# Side-chain replacements in a nanobody against an ArnR1-like protein

The target is an ArnR1-like winged helix-turn-helix domain-containing protein from Thermoprotei.

Target sequence: MNPREKLLAMLKAMVDRLVSPSDVIASTGLPRYEVLAAFHVFEALGIVKRVYSRGNYRLYQLTEEGVKLLKALEKKGDIKIDVEEVSIEAQEGEATISVEA

Starting nanobody, numbered sequentially along the chain: QVQLVESGGGLVQAGGSLRLSCAVSGRSLSDAGVGWFRQAPGKEREFVATIFWEIDVPLYADSVKGRFTISRDTAKNMVFLQMNSLKIEDTALYYCAVPLGYHNKRYNDPKDYDYWGQGTQVTVSS

A model of the two together, with the target as the first chain:
Amino acid sequence: MNPREKLLAMLKAMVDRLVSPSDVIASTGLPRYEVLAAFHVFEALGIVKRVYSRGNYRLYQLTEEGVKLLKALEKKGDIKIDVEEVSIEAQEGEATISVEA
Amino acid sequence: QVQLVESGGGLVQAGGSLRLSCAVSGRSLSDAGVGWFRQAPGKEREFVATIFWEIDVPLYADSVKGRFTISRDTAKNMVFLQMNSLKIEDTALYYCAVPLGYHNKRYNDPKDYDYWGQGTQVTVSS
């Protein structure tokens, strides 16, 4: 499996499910270290969110951004990632704040 | 041998509240979610809410978020659905359901649930 196919498989395993990294390992057959490392990246980028944590047991849910990434990966072609800076704009009598990562 | 019995349905005015109950007997729920689904006449069953039993994690359909609350009583083996701010479109037959077997199943898909109650009717009038 190439890296894109691995990423797609992991994201598909989370659709409409609450999953631990172990659940994703079991359903995808991917190496444990790859799945664990991917979850760190997913959480850091907001692709997943932690919905439960007790001791070593953690459950995650795919976010709206995670679903967008999944849909983009299902299409052929390159993926564009736009990273925007935080900007603060003020207009007459109003202030508009845009927050970007 | 699994049995699910819903109760608490009835007629209520729009904006009102009802509390549904689901009593589950015949198995442990520690590895499962208990889901509420609803079906209006002429429509397919749709997801309302699920609670993962062991970890007490509720999940909701977007259409009911903020209005409905799912909870459970582990001592009584019961699940509850508190329905507030009811709308006419909430009128439906409400079912509780439990999946059996492998826990890697979709929580919002009726096809992934194996046991179903007979349902309790909720009717919202204007």
């Amino acid at each position: 499996m190439n890296p894109r196919e691995k990423l797609l498989a992991m994201l598909k395993a989370m659709v409409d499910r609450l999953v631990s990294p172990s659940d994703v390992i079991a359903s995808t057959g991917l190496p444990r270290y790859e799945v664990l490392a991917a979850f760190h990246v997913f959480e850091a980028l907001g692709i997943v969110k932690r919905v439960y944590s007790r001791g070593n047991y953690r459950l995650y849910q795919l976010t709206e951004e995670g679903v967008k990434l999944l849909k983009a990966l299902e299409k052929k072609g390159d993926i564009k990632i736009d990273v925007e800076e935080v900007s603060i704009e003020a207009q007459e009598g109003e202030a508009t704040i845009s927050v970007e990562a | 041998q699994v049995q699910l019995v819903e109760s608490g349905g009835g007629l209520v005015q729009a904006g009102g509240s009802l509390r549904l109950s689901c009593a589950v007997s015949g198995r442990s729920l520690s590895d499962a979610g208990v889901g509420w689904f609803r079906q209006a006449p002429g429509k397919e069953r749709e997801f309302v809410a699920t609670i993962f039993w062991e970890i007490d994690v509720p999940l909701y359909a977007d259409s009911v978020k903020g209005r409905f609350t799912i909870s459970r009583d582990t001592a009584k083996n019961m699940v509850f659905l508190q329905m507030n701010s009811l709308k006419i479109e909430d009128t439906a037959l409400y079912y509780c359901a439990v999946p059996l077997g492998y826990h890697n199943k979709r929580y919002n898909d009726p096809k992934d649930y194996d046991y179903w109650g007979q349902g309790t009717q909720v009717t919202v009038s204007s």

All structures and binding changes are computed predictions of each variant's interface, not measurements.

## 1. I55V

The first replacement shortens the binder's I55, a CDR2 residue resting against target Y52. It is predicted to be harmless but brings no gain, so the starting nanobody remains the running best. V55 has no stable target contact, suggesting that the isoleucine's contact contributes little here.

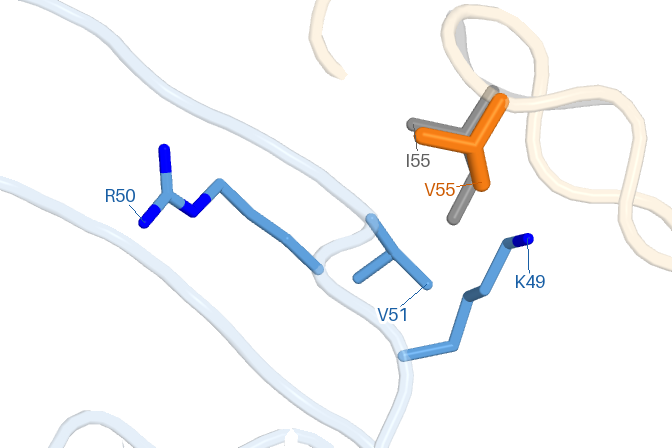
I55V is overlaid near target K49, R50 and V51, with the old side chain gray, the new one orange and target residues blue. Only one of the repeated predictions is pictured each time, with dashes for its possible hydrogen bonds; some don't hold up in repeat predictions, and the text doesn't count them.

## 2. I55F and Y107W

Both binder residues grow. I55 touches target Y52, while Y107 in CDR3 lies against target D16 and R17, pairs backbones with D16 and hydrogen-bonds to Q61. The predicted effect is neutral, and neither replacement is kept. F55 reaches target L18, Y52 and L59; W107 holds D16 and R17 but trades the Q61 bond for another to the D16 backbone. Gains and losses may cancel.

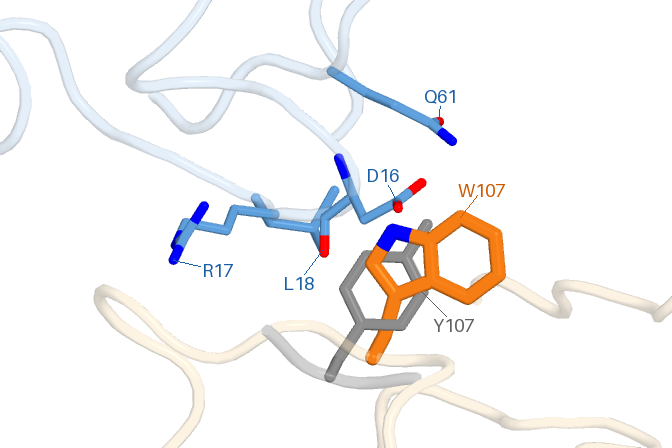
Y107W is shown with target D16, R17, L18 and Q61.

## 3. V57I

Binder V57, which grazes target L18, gains one carbon. The design scores level with the running best and is set aside. I57 meets target V51, but binder L59 leaves target L18 and binder Y107 loses its bond to target Q61, possibly offsetting the new packing.

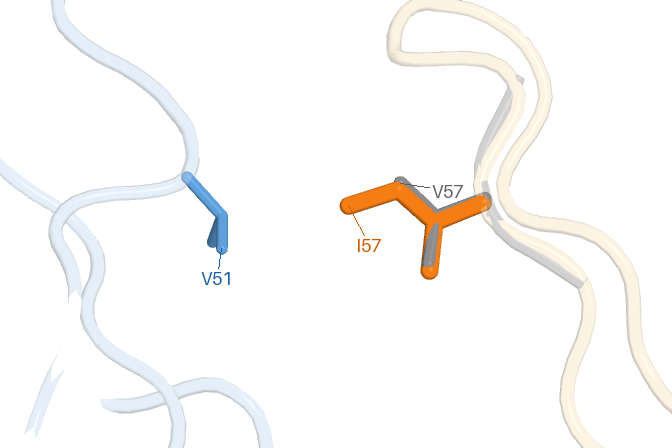
V57I is overlaid beside target V51.

## 4. I55N and Y107K

Polar side chains replace binder I55, next to target Y52, and binder Y107, next to target D16, R17 and Q61. The pair is predicted to be harmful. No reliable binding pose emerges; lost packing surface at either position could be responsible.

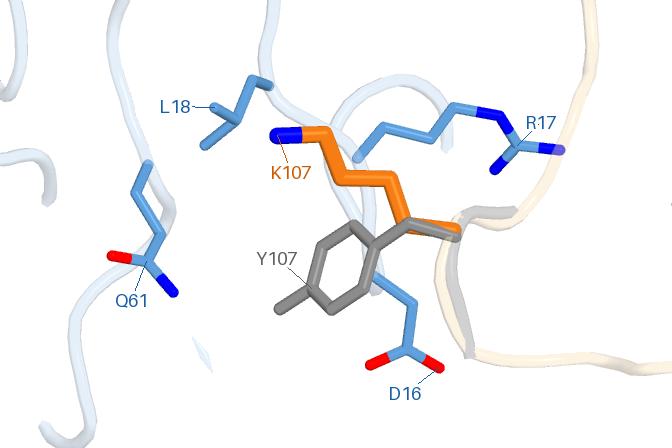
Y107K is laid onto the earlier pose, with target D16, R17, L18 and Q61.

## 5. K105T and Y107V

Binder K105 only brushes target D16 and R17, whereas Y107 lies firmly against both. With short, branched residues in their place, the design scores below the running best. Its placement on the target is uncertain. Loss of the tyrosine ring is a plausible cause, although K105T may contribute.

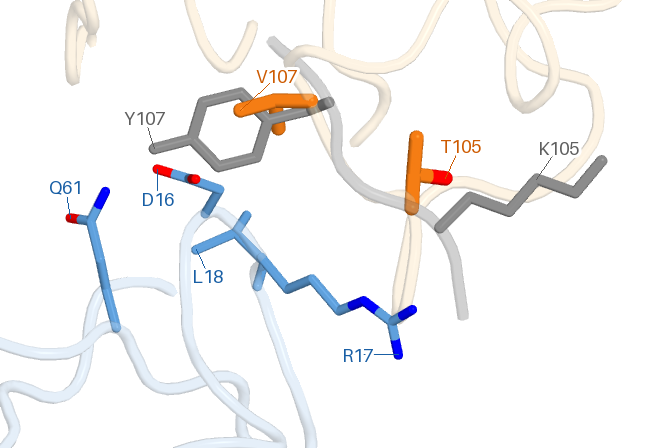
Y107V and K105T appear with target D16, R17, L18 and Q61.

## 6. I55V and H103R

Valine again replaces binder I55, beside target Y52, while arginine replaces binder H103, which skims target D23. The predicted effect is positive, and this becomes the running best. V55 now touches target Y52 and L59, binder L59 leaves target L18, and R103 has no consistent partner. Since I55V alone is neutral, the gain seems to need R103, though its contacts do not show why.

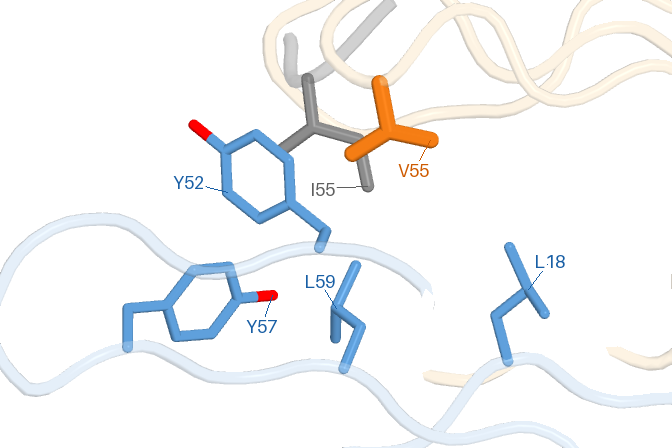
I55V is shown among target L18, Y52, Y57 and L59.

## 7. Y107K

Lysine replaces binder Y107, which lies along target D16 and R17 and shares a backbone hydrogen bond with D16. The design is expected to be a much weaker binder. It has no dependable pose. The ring probably steadies the backbone pairing, and a flexible positive side chain may also be repelled by target R17.

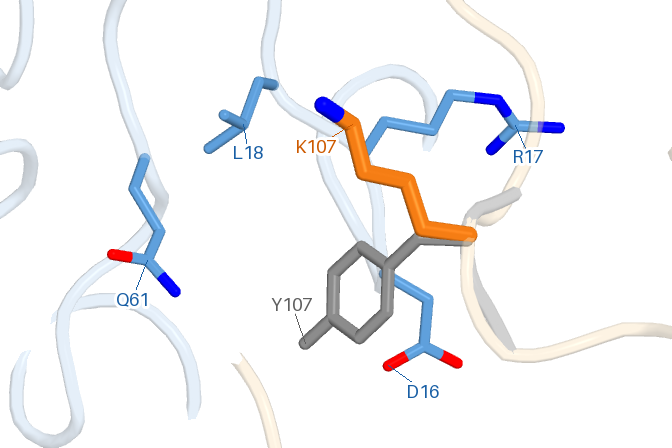
Y107K is placed on the earlier pose beside target D16, R17, L18 and Q61.

## 8. Y102W and N104G

In the binder's CDR3, Y102 has no lasting target contact, and N104 lightly touches target R17 and D23. Replacing both is predicted to be helpful, and the pair is carried forward. W102 lies against target L18 and L59, while G104 still grazes R17. The larger ring may cover these hydrophobic leucines while glycine lets the loop adjust, but their contributions cannot be separated.

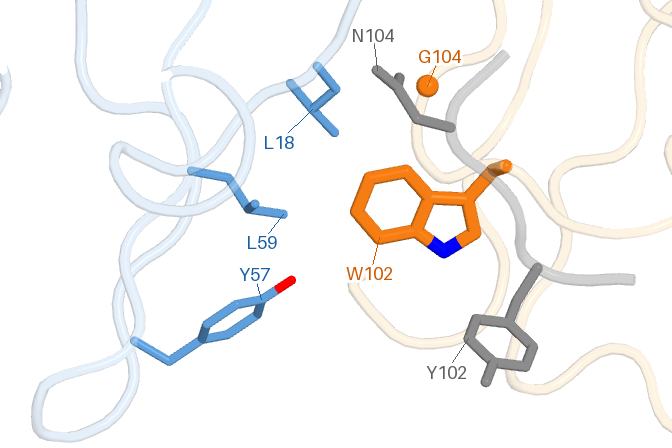
Y102W and N104G are overlaid near target L18, Y57 and L59.

## 9. V55L and Y107W

This design enlarges binder V55, which sits on target Y52 and L59, and binder Y107, on target D16 and R17. It scores far below the running best. No trustworthy pose is available to explain the drop. W107 is tolerated in design 2, so any cost it carries probably depends on the surrounding sequence.

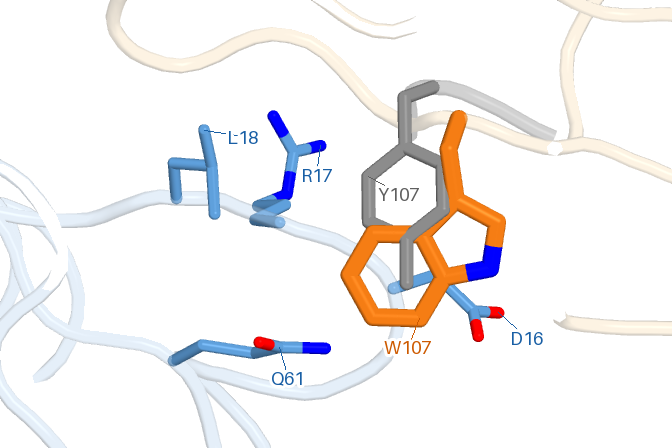
Y107W appears beside target D16, R17, L18 and Q61.

## 10. V55L

Leucine alone now replaces binder V55 at target Y52 and L59. The predicted effect is negative, though less so than in design 9, implying that Y107W adds to that loss. L55 touches the same two residues, so the contacts leave the decline unexplained; its different branching may fit less well.

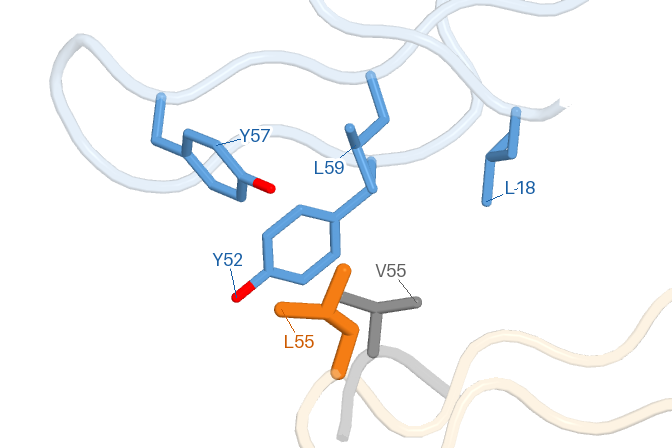
V55L is shown with target L18, Y52, Y57 and L59.

## 11. V34I and L59V

Binder V34 in CDR1 makes no regular contact with the target, and binder L59 just reaches target Q61. The design scores above the running best and takes its place. Neither I34 nor V59 gains a contact, so the interface offers no explanation. A subtle change in how the loops are supported is possible.

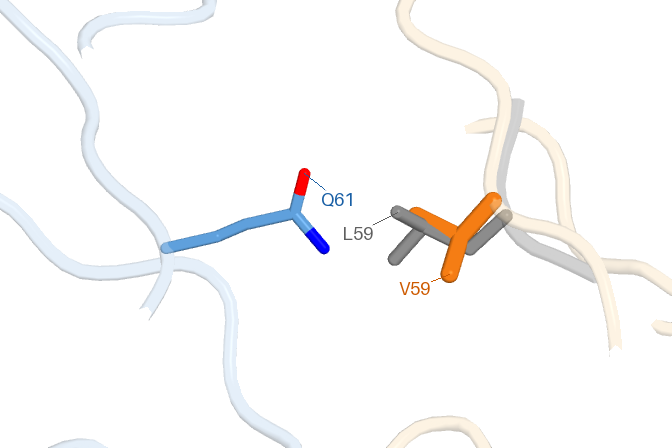
L59V is shown next to target Q61.

## 12. V59Q

A longer, polar side chain replaces binder V59, which is in marginal contact with target Q61. This is predicted to be very harmful. Q59 settles against Q61, but the pose shifts: binder V55 leaves target Y52 and L59 for V51, and binder V57 leaves target L18. New contacts from binder F52 and E54 apparently cannot make up for the displaced hydrophobic packing.

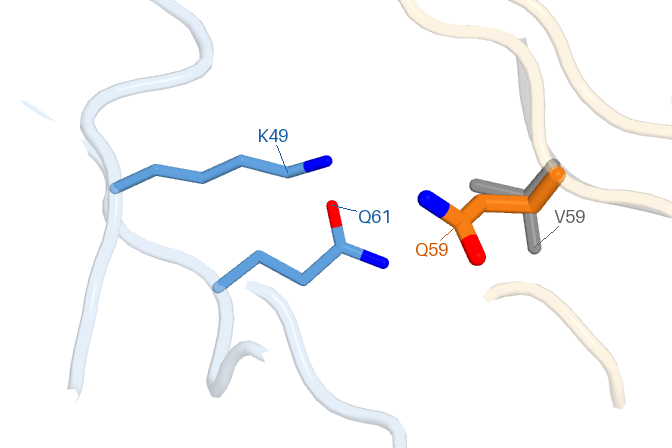
V59Q is overlaid near target K49 and Q61.

## 13. V59P and Y107D

Binder V59 brushes target Q61, while binder Y107 now hydrogen-bonds to Q61 as well as holding target D16 and R17. Replacing them has a strongly negative predicted effect. P59 has no stable contact, D107 keeps only the Q61 bond, and the nanobody shifts, taking V55 off target Y52 and L59. Aspartate may be repelled by target D16, and proline may distort the binder's backbone.

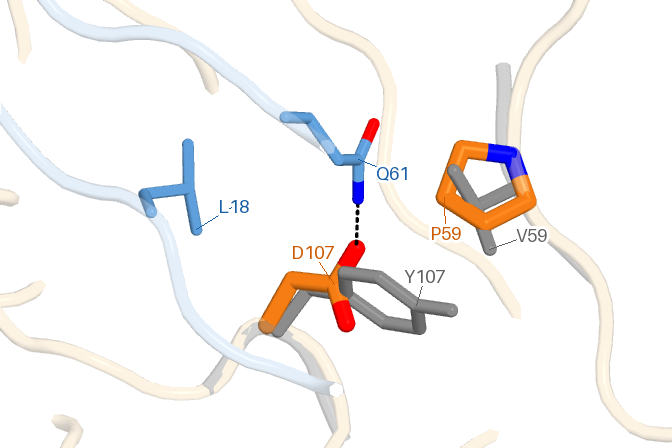
Y107D and V59P are overlaid near target L18 and Q61.

## 14. V55I and V59A

Binder V55, on target Y52 and L59, returns to isoleucine, and binder V59, at the edge of target Q61, shrinks. The result is expected to be a far weaker binder. A59 still grazes Q61, but I55 retains only target Y52, and binder V57 loses target L18. Poorer coverage of the two leucines is a likely cause, attributable to either replacement or both.

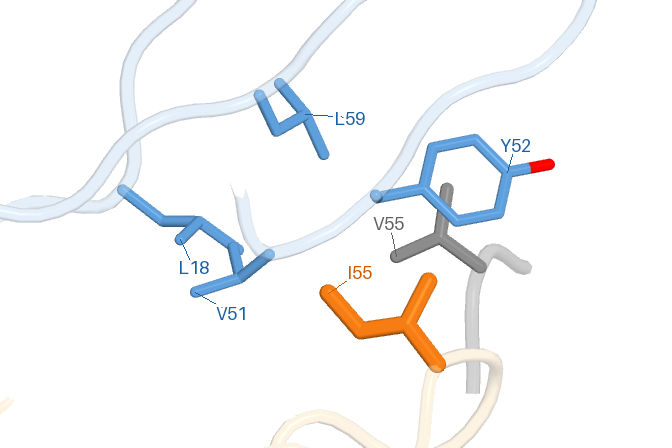
V55I appears among target L18, V51, Y52 and L59.

## 15. P99I

Isoleucine replaces binder P99, a CDR3 residue without a steady partner on the target. The replacement is predicted to be helpful and joins the running best. I99 has no such partner either, so contacts do not account for the gain. Removing proline's backbone constraint might let CDR3 sit more favorably.

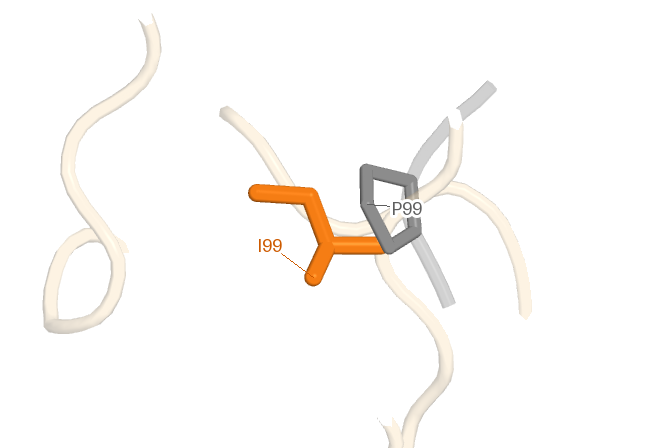
P99I is shown with no target residue close enough to draw.

## 16. R106W and Y107W

Tryptophans replace binder R106, which forms a salt bridge with target D16 while lying against the like-charged R17, and binder Y107, which engages target D16, R17 and Q61. The design scores far below the running best. Both rings touch D16 and R17; W106 also bonds to the backbone of target V15, and W107 reaches L18. The salt bridge and backbone pairing with D16 disappear, suggesting that added bulk cannot substitute for them.

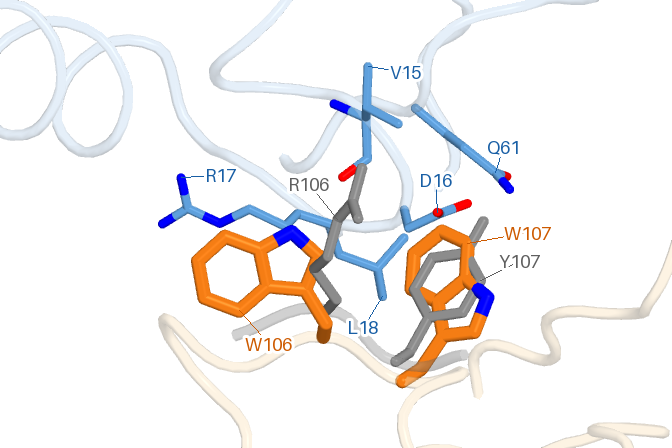
Y107W and R106W appear with target V15, D16, R17, L18 and Q61.

## 17. F52Y

Binder F52, a CDR2 ring resting on target L18, gains a hydroxyl. The design is expected to be a stronger binder and becomes the running best. The ring stays on L18, while binder V57 loses that leucine and binder Y107 loses its bond to target Q61. These changes do not explain the improvement, but they suggest that both lost contacts are dispensable.

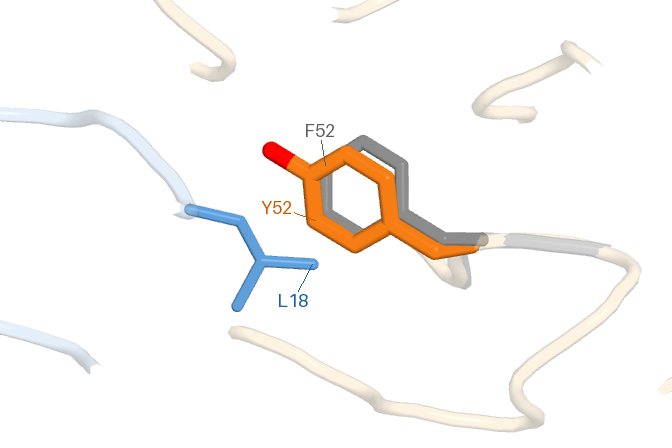
F52Y is shown beside target L18.

## 18. D56G

Glycine replaces binder D56, which has no persistent target contact. The replacement is predicted to be harmless, without benefit, and is not kept. G56 likewise lacks a partner, so this side chain probably matters little to the interface.

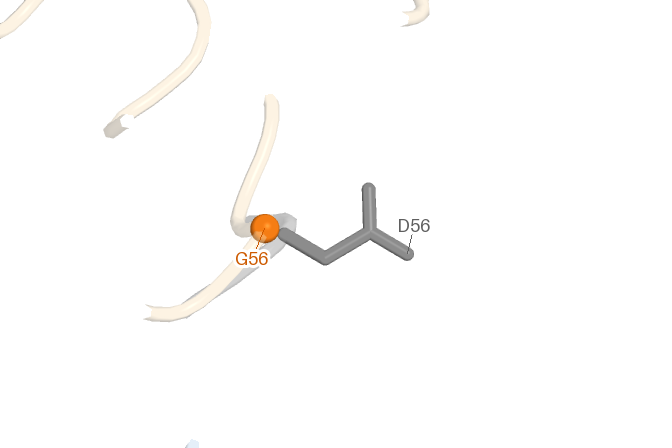
D56G is shown with no target residue near enough to include.

## What the predictions favor

Design 17 is the overall best, carrying V34I, F52Y, I55V, L59V, P99I, Y102W, H103R and N104G. It scores far above the starting nanobody, and its interface is predicted with confidence.

Final sequence: QVQLVESGGGLVQAGGSLRLSCAVSGRSLSDAGIGWFRQAPGKEREFVATIYWEVDVPVYADSVKGRFTISRDTAKNMVFLQMNSLKIEDTALYYCAVILGWRGKRYNDPKDYDYWGQGTQVTVSS

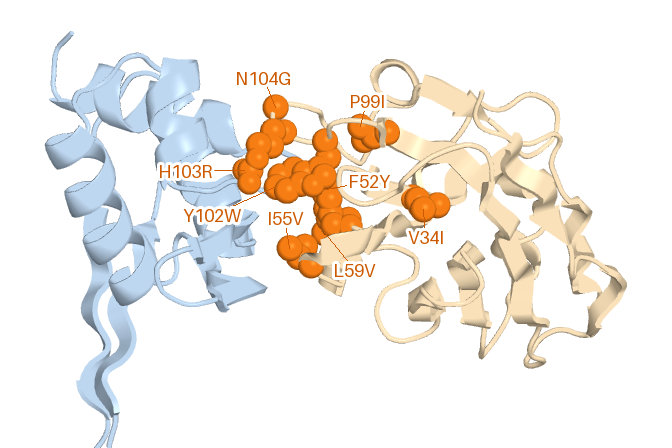
The final complex has the target in pale blue, the binder in pale orange and side chains that differ from the start as orange spheres.

The predictions favor a binder that engages two neighboring surfaces. On the hydrophobic one, aromatic binder residues Y52 and W102 cover target L18, with W102 also reaching target L59. Compact valines complete the patch: binder V55 on target Y52 and L59, and binder V57 on target V51 and Y52.

On the polar surface, binder Y107 lies along target D16 and R17 and pairs with the D16 backbone. Binder R106 rests against both residues, N108 hydrogen-bonds to D16, and the G104 backbone bonds to R17. In the final model, binder R103 adds a salt bridge to target D23 and a hydrogen bond to target Y57.

The predictions therefore favor keeping tyrosine at binder position 107, arginine at 106 and valines at 55 and 59, along with isoleucine at 99, whose benefit appears indirect. They disfavor charged residues at 107, paired tryptophans at 106 and 107, leucine at 55, glutamine at 59, and replacements that pull residue 55 away from target L59.